A methionine lay on a strand of the cyanobacterial urease accessory protein UreE, in a site where nonpolar side chains mingled with histidines, threonines and basic residues. This surface was the target for a 93-residue minibinder. All structures were computed, and every effect on binding was estimated from the modelled interface rather than measured.

Target sequence: MALELTHRLPPNEQTIAHFSLSLTAEERTRSRHYFETAEGQGLYLRLPRGTMLRHGDLLRSSDEVTWVRILAKPEPVMTVMAHTPLDLLRGAYHLGNRHVPLEVKATYLRLSPDPVLRVMLDQLGLHVIETIAPFEPETGAYGHSPAHSHEPEHTRDRQHRP

Starting binder: SLEFLQVAYKEFMNYLNTGGFEYAYYPVLAIVSVIEWFMKLPMPKEEIKSYIKLIKKVLKEVEKRDWPEENKERKELMKKALKELLKKLEERL

Predicted complex (target, then binder):
Amino acid sequence: MALELTHRLPPNEQTIAHFSLSLTAEERTRSRHYFETAEGQGLYLRLPRGTMLRHGDLLRSSDEVTWVRILAKPEPVMTVMAHTPLDLLRGAYHLGNRHVPLEVKATYLRLSPDPVLRVMLDQLGLHVIETIAPFEPETGAYGHSPAHSHEPEHTRDRQHRP
Amino acid sequence: SLEFLQVAYKEFMNYLNTGGFEYAYYPVLAIVSVIEWFMKLPMPKEEIKSYIKLIKKVLKEVEKRDWPEENKERKELMKKALKELLKKLEERL
């Protein structure tokens, strides 16, 4: 029988989760979706739209007795290195300019594999390593999915009426 | 850089400690790839020594674990890649 999960709470090491749910970064953007645990337990996520799940987050069932812990599932990623901090910043700028979900660290970046972006990063002189790893892209400035962050309304070209 | 290598080592250790052997070789391949990429440039001897220390540490962990049968080919591939890189680093020292 599937459980309905209606509440999200931040990580708490003292809470004993009944189940773990291992999800890719894209799957963690799905606040209203059906998933199954590795054990075959069905879960209906019924969270507010725009809820972003992070590694370690706790979900609680509607009847408040069952806890599920969210884990970042290892998945295909490109990890991006640079010889200089400036080159890495330029890489991050170009990727951000294309609205790519991006994990940003002091000395490397991570993103989902994309052959077009691979070519661009190579041409910028960056080193790209394709591997399997947890992927936790930056949340948008307002705490939503980078792919679904509050899209800026570009009103500069619209006609203004006094 | 040292930050990524430390992160990759932590990922590797987490997989080994939690039974995720099917994933453990990915951070090892990433470590090897990153170090080989940095070796395309001159590097200080202290940097070479730190990479040698890391590679020996990774190799020790690979060798001491009891790998599931389905992962033993990857174990040998990791050992080979790590030993070849170690030789290159030591020659450069």

The binder met the site with two helices. From the first, Phe4 lay against that methionine, target Met81, while Glu3 reached the target loop around Thr107. From the second, Val34, Trp37 and Phe38 gathered around Met81, and Tyr23 and Tyr26 rested on target Ile132. Each variant was made from the best design so far, called the parent, and compared with it. All mutations were in the binder.

## Variant 1: positions 30, 37 and 38

With alanine 30 to leucine, tryptophan 37 to aspartate and phenylalanine 38 to alanine, predicted binding came out far weaker than for the parent. The variant could not be placed reliably on the target. In the parent, both aromatic rings had covered target Met81, and the tryptophan also reached Ala82, His83 and His127. Removing so much nonpolar surface probably hurt, although the mutations were not separated.

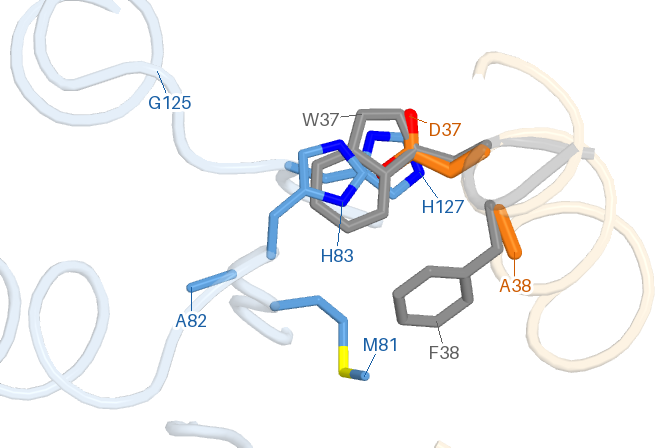
Tryptophan 37 to aspartate and phenylalanine 38 to alanine, laid onto the parent's pose, with old side chains gray, new ones orange and target residues, including Met81, His83 and His127, blue. Each close-up shows one of several predicted models, with close polar atoms joined by dashes; only those that persist from model to model count as bonds in the text.

## Variant 2: position 7

The valine 7 to aspartate variant showed greatly improved predicted binding. Valine had only grazed target Tyr108, whereas aspartate hydrogen-bonded to it and formed a salt bridge with target Lys105. A short carboxylate apparently suited the neighboring hydroxyl and positive charge. This variant became the parent.

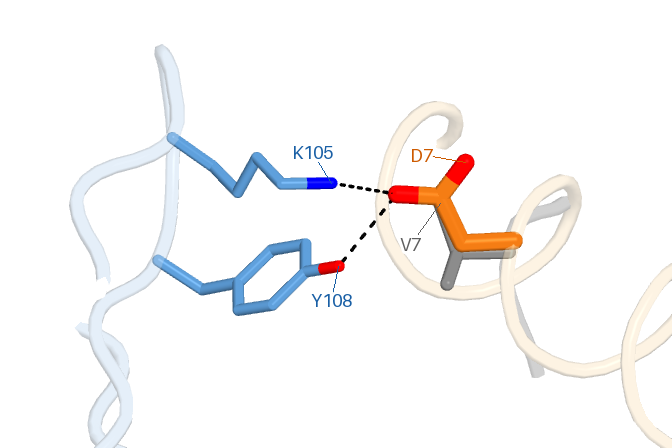
Valine 7 to aspartate, beside target Lys105 and Tyr108.

## Variant 3: positions 3, 7 and 11

The expected effect of glutamate 3 to phenylalanine, aspartate 7 to asparagine and glutamate 11 to phenylalanine was much weaker binding. No dependable model of the complex emerged. In the parent, Glu3 had hydrogen-bonded to target Ala106 and Thr107, while Asp7 and Glu11 paired with target Lys105 and Arg110, respectively. Losing these acids together plausibly unfastened the first helix.

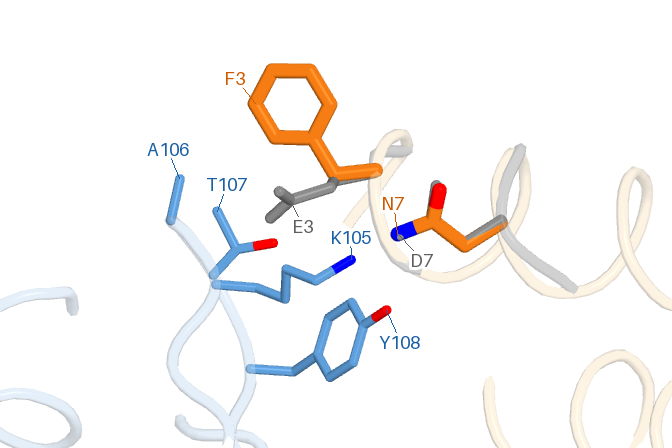
Glutamate 3 to phenylalanine and aspartate 7 to asparagine, laid onto the parent's pose beside target Lys105 through Tyr108.

## Variant 4: position 27

With proline 27 to glutamine, computed binding came out far weaker. Proline had made no lasting contact, and glutamine gained a hydrogen bond to the backbone of target Ile132, so the contacts did not explain the loss. Proline restricts its own backbone and may have helped shape the second helix.

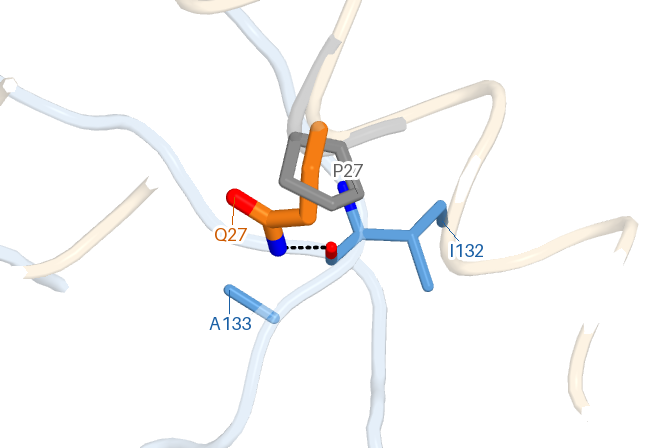
Proline 27 to glutamine, near target Ile132 and Ala133.

## Variant 5: positions 26 and 27

The variant combining tyrosine 26 to serine with proline 27 to glutamine showed reduced binding in the prediction. Serine stayed against target Ile132, as tyrosine had, and both new residues hydrogen-bonded to its backbone. The setback was smaller than with the glutamine alone, suggesting that a small neighbor made it easier to accommodate.

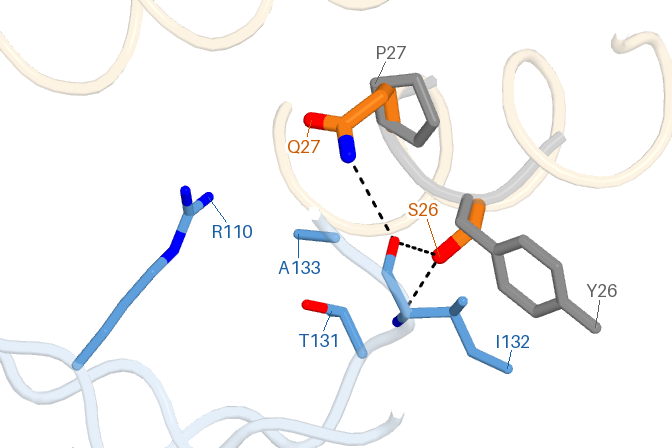
Tyrosine 26 to serine and proline 27 to glutamine, near target Thr131, Ile132 and Ala133.

## Variant 6: position 37

The predicted effect of tryptophan 37 to phenylalanine was weaker binding. Tryptophan had spanned target Met81, Ala82, His83 and His127, but the smaller ring only brushed His127. Binder Val34 and Leu41 also lost touch with target Ile129 and His83, while the first helix picked up target His55 and brought Glu11 near the like-charged target Glu103. In this parent, phenylalanine seemed unable to keep the second helix seated.

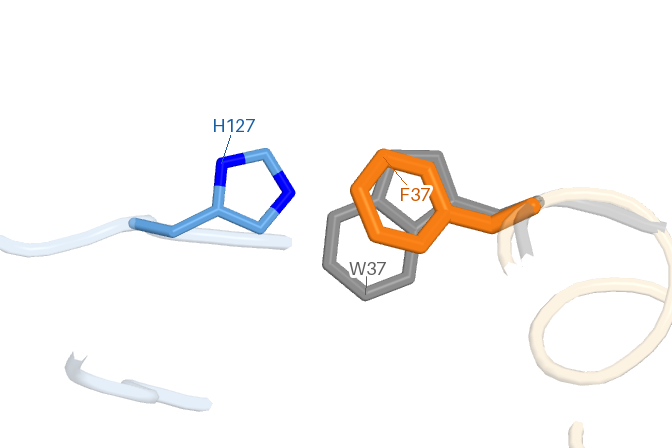
Tryptophan 37 to phenylalanine near target His127, with the old binder laid onto the new pose.

## Variant 7: positions 11 and 33

With glutamate 11 to aspartate and serine 33 to aspartate, modelled binding came out stronger than for the parent. The shorter acid at position 11 gave up the salt bridge to target Arg110 and just reached target Pro134. At position 33, slight contact with target His127 and Ile129 gave way to a hydrogen bond with His127. That bond may have outweighed the lost bridge, but neither mutation was tried alone. Both were carried forward.

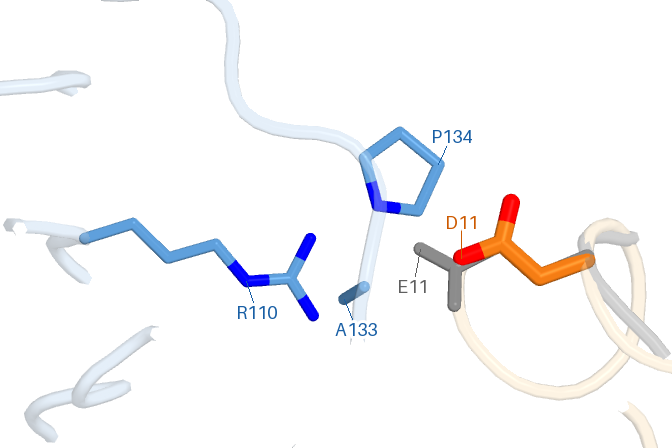
Glutamate 11 to aspartate, near target Arg110, Ala133 and Pro134.

## Variant 8: positions 34, 37 and 41

The variant with valine 34 to alanine, tryptophan 37 to phenylalanine and leucine 41 to lysine showed improved computed binding and became the parent. Ala34 still met target Met81, Lys41 still lay along target His83, and binder Asp33 now settled against target Ile129.

Here phenylalanine kept the tryptophan's contacts with target Met81, Ala82, His83 and His127, which it had failed to do in variant 6. Perhaps the smaller residue at position 34, one helical turn away, let the helix approach more closely, although other positions also differed. The value of a mutation can depend on its neighbors.

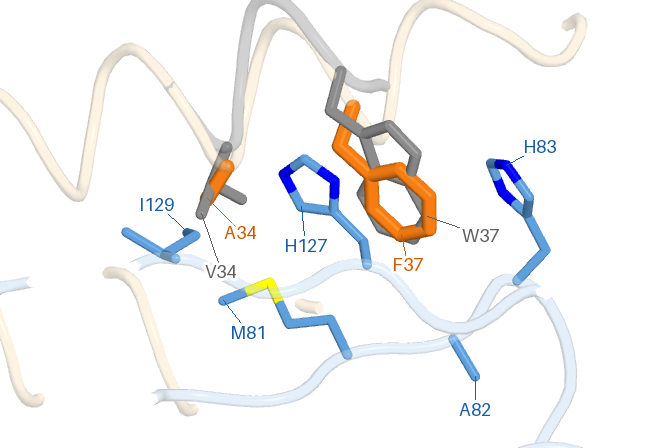
Tryptophan 37 to phenylalanine and valine 34 to alanine, with target Met81, His83, His127 and Ile129.

## Variant 9: position 37

Phenylalanine 37 to leucine was expected to weaken binding. Leucine held none of the ring's contacts, and the binder shifted, touching target His55 while its Asp33 let go of target His127 and Ile129. Being nonpolar was apparently not enough, and this patch seemed to prefer a broad, flat ring.

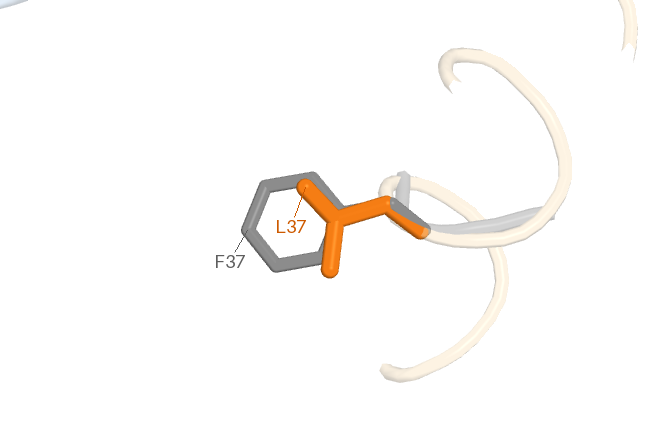
Phenylalanine 37 to leucine, with the old binder laid onto the new pose and no target residue close enough to draw.

## Variant 10: positions 7, 26 and 37

With aspartate 7 to valine, tyrosine 26 to tryptophan and phenylalanine 37 to asparagine, predicted binding came out far weaker. The binder adopted a different pose. Val7 leaned on target Tyr108 without the aspartate's hydrogen bond or salt bridge, and Asn37 found no stable partner. Trp26 reached target Pro74 as well as Ile132, but this evidently could not offset losses on both helices.

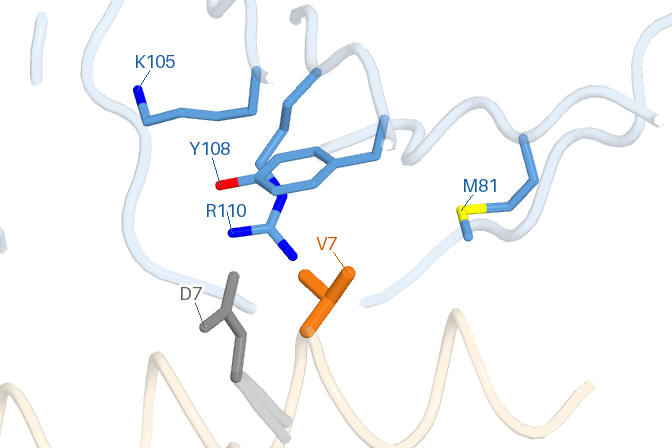
Aspartate 7 to valine, with target Met81, Lys105, Tyr108 and Arg110.

## Variant 11: position 26

The tyrosine 26 to glutamate variant showed sharply reduced binding in the model. Glutamate still touched target Ile132, but binder Tyr23 no longer did. Since serine at position 26 had softened the loss in variant 5, the likelier problem was a charge beside nonpolar Ile132, rather than the missing ring alone.

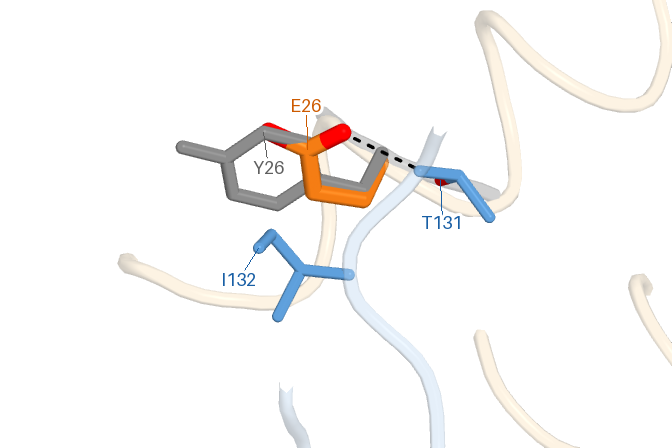
Tyrosine 26 to glutamate, beside target Thr131 and Ile132.

## Variant 12: positions 7, 33 and 40

The computed effect of aspartate 7 to serine, aspartate 33 to asparagine and lysine 40 to isoleucine was weaker binding. Ser7 lost the bridge to target Lys105 and merely skimmed Tyr108. Asn33 disengaged from target His127 and Ile129, and Ile40 lost a faint contact with target His83. Asparagine is close to aspartate in size, hinting that charge mattered at position 33, but the loss could not be assigned to one mutation.

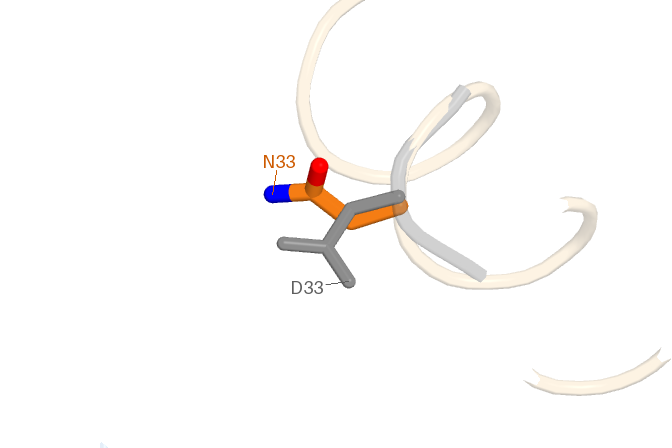
Aspartate 33 to asparagine, with the old binder laid onto the new pose and no target residue within drawing range.

## Variant 13: position 37

With phenylalanine 37 to arginine, modelled binding came out much weaker than for the parent. The binder sat differently, its arginine bonding to the backbone of target His18 and pairing with target Glu39. The long cation probably fitted poorly over target Met81, and polar contacts elsewhere did not compensate.

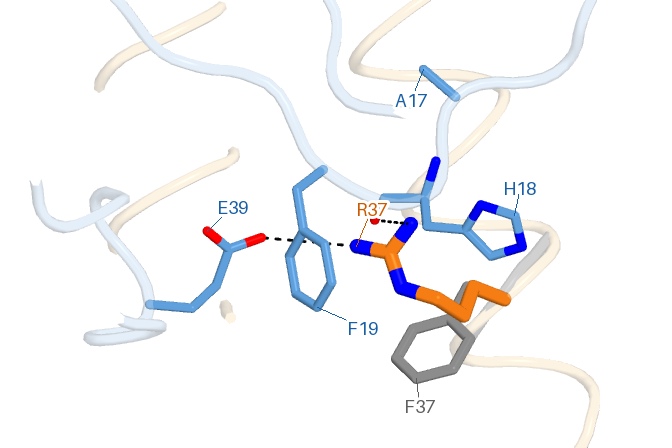
Phenylalanine 37 to arginine near target His18 and Glu39, with the old binder laid onto the new pose.

## Variant 14: positions 4, 7 and 15

The variant with phenylalanine 4 to tyrosine, aspartate 7 to tryptophan and tyrosine 15 to glutamine showed greatly reduced predicted binding. Tyr4 preserved the contacts with target Thr79, Met81 and Tyr108. Trp7 traded the aspartate's polar bonds for a place against target Arg110, Ala133 and Pro134, and Gln15 nearly lost target Pro74. These latter mutations were the likelier causes, though neither was isolated.

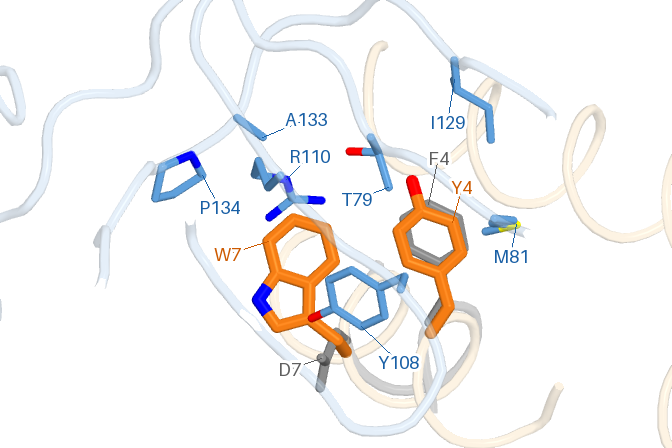
Phenylalanine 4 to tyrosine and aspartate 7 to tryptophan, with target Thr79, Met81, Tyr108, Arg110 and Pro134.

## Variant 15: position 41

Lysine 41 to arginine was predicted to make binding neither stronger nor weaker. Arginine lay against target His83, as lysine had, and added a hydrogen bond to it. Such a bond may gain little when it replaces bonds to water. The parent kept its lysine.

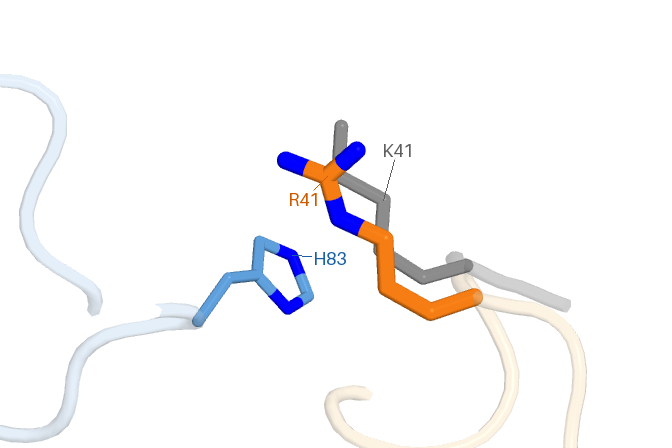
Lysine 41 to arginine, beside target His83.

## Variant 16: positions 3 and 11

With glutamate 3 to glycine and aspartate 11 to serine, computed binding came out weaker. Glycine could not reproduce the glutamate's hydrogen bonds to target Ala106 and Thr107, and serine left target Pro134, where the parent's Asp11 had rested. The backbone of binder Phe4 gained a bond to Thr107, but binder Asp7 lost its bridge to target Lys105. Glu3 may therefore have helped position Asp7.

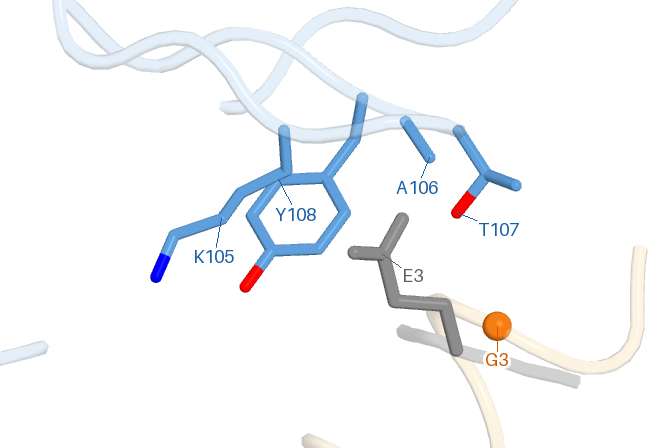
Glutamate 3 to glycine, beside target Lys105, Ala106, Thr107 and Tyr108.

## Variant 17: positions 3 and 37

The variant pairing glutamate 3 to phenylalanine with phenylalanine 37 to tryptophan showed reduced modelled binding. Tryptophan covered the same target residues as the ring it replaced. Phe3 touched target Thr107 without hydrogen bonding, binder Asp7 again lost target Lys105, and binder Asp11 left target Pro134. The resemblance to variant 16 pointed to position 3, without excluding a cost from the tryptophan.

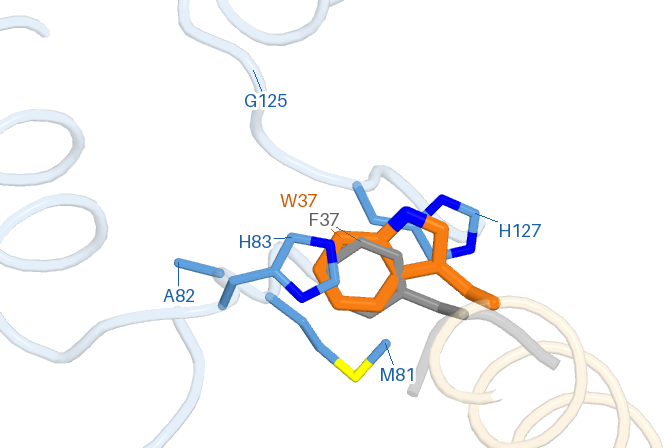
Phenylalanine 37 to tryptophan, with target Met81, Ala82, His83 and His127.

## Variant 18: positions 3, 7 and 34

The expected effect of glutamate 3 to aspartate, aspartate 7 to threonine and alanine 34 to phenylalanine was far weaker binding. The shorter Asp3 still hydrogen-bonded to the backbone of target Ala106 but not to Thr107, and Thr7 lost the polar bonds to target Lys105 and Tyr108. Phe34 met target Met81 while binder Phe38 lost it, suggesting crowding. Any of these changes could have contributed.

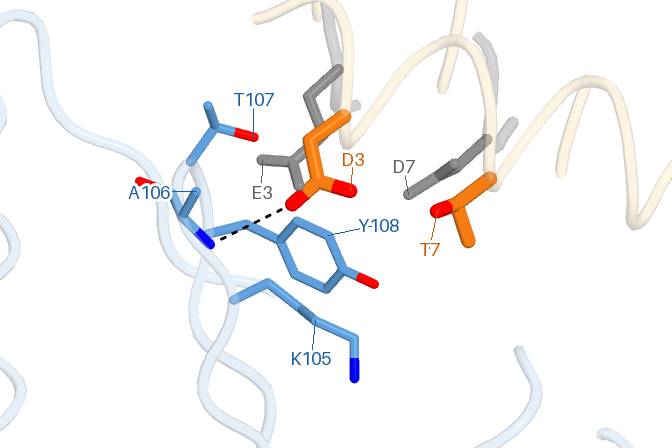
Glutamate 3 to aspartate and aspartate 7 to threonine, beside target Lys105 through Tyr108.

## The final design and the site's preferences

The best design was variant 8, whose predicted binding far exceeded that of the starting binder and whose interface was modelled with confidence. It had acquired Asp7, Asp11, Asp33, Ala34, Phe37 and Lys41.

Final binder: SLEFLQDAYKDFMNYLNTGGFEYAYYPVLAIVDAIEFFMKKPMPKEEIKSYIKLIKKVLKEVEKRDWPEENKERKELMKKALKELLKKLEERL

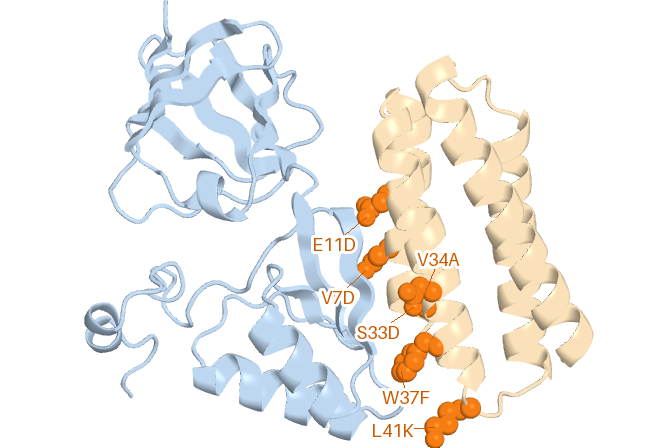
The final complex, with the target pale blue, the binder pale orange and side chains that differ from the start as orange spheres.

On the binder's first helix, the predictions favored acids facing the target loop from Lys105 to Tyr108. Aspartate at position 7 had the clearest support, while glutamate at position 3 appeared to supply the reach needed for the loop's backbone. On the second helix, aspartate at position 33 offered a partner for target His127, though its benefit was seen only together with Asp11.

Around target Met81, the predictions favored aromatic rings at binder positions 4, 37 and 38, with phenylalanine succeeding at 37 in a design that had a small residue at 34. Lysine or arginine at 41 served about equally against target His83, and binder tyrosines 15, 23 and 26 covered target Pro74 and Ile132. The models argued against leucine or a polar side chain at 37, glutamate at 26, glutamine in place of Pro27, and removal of the acids at 3 and 7.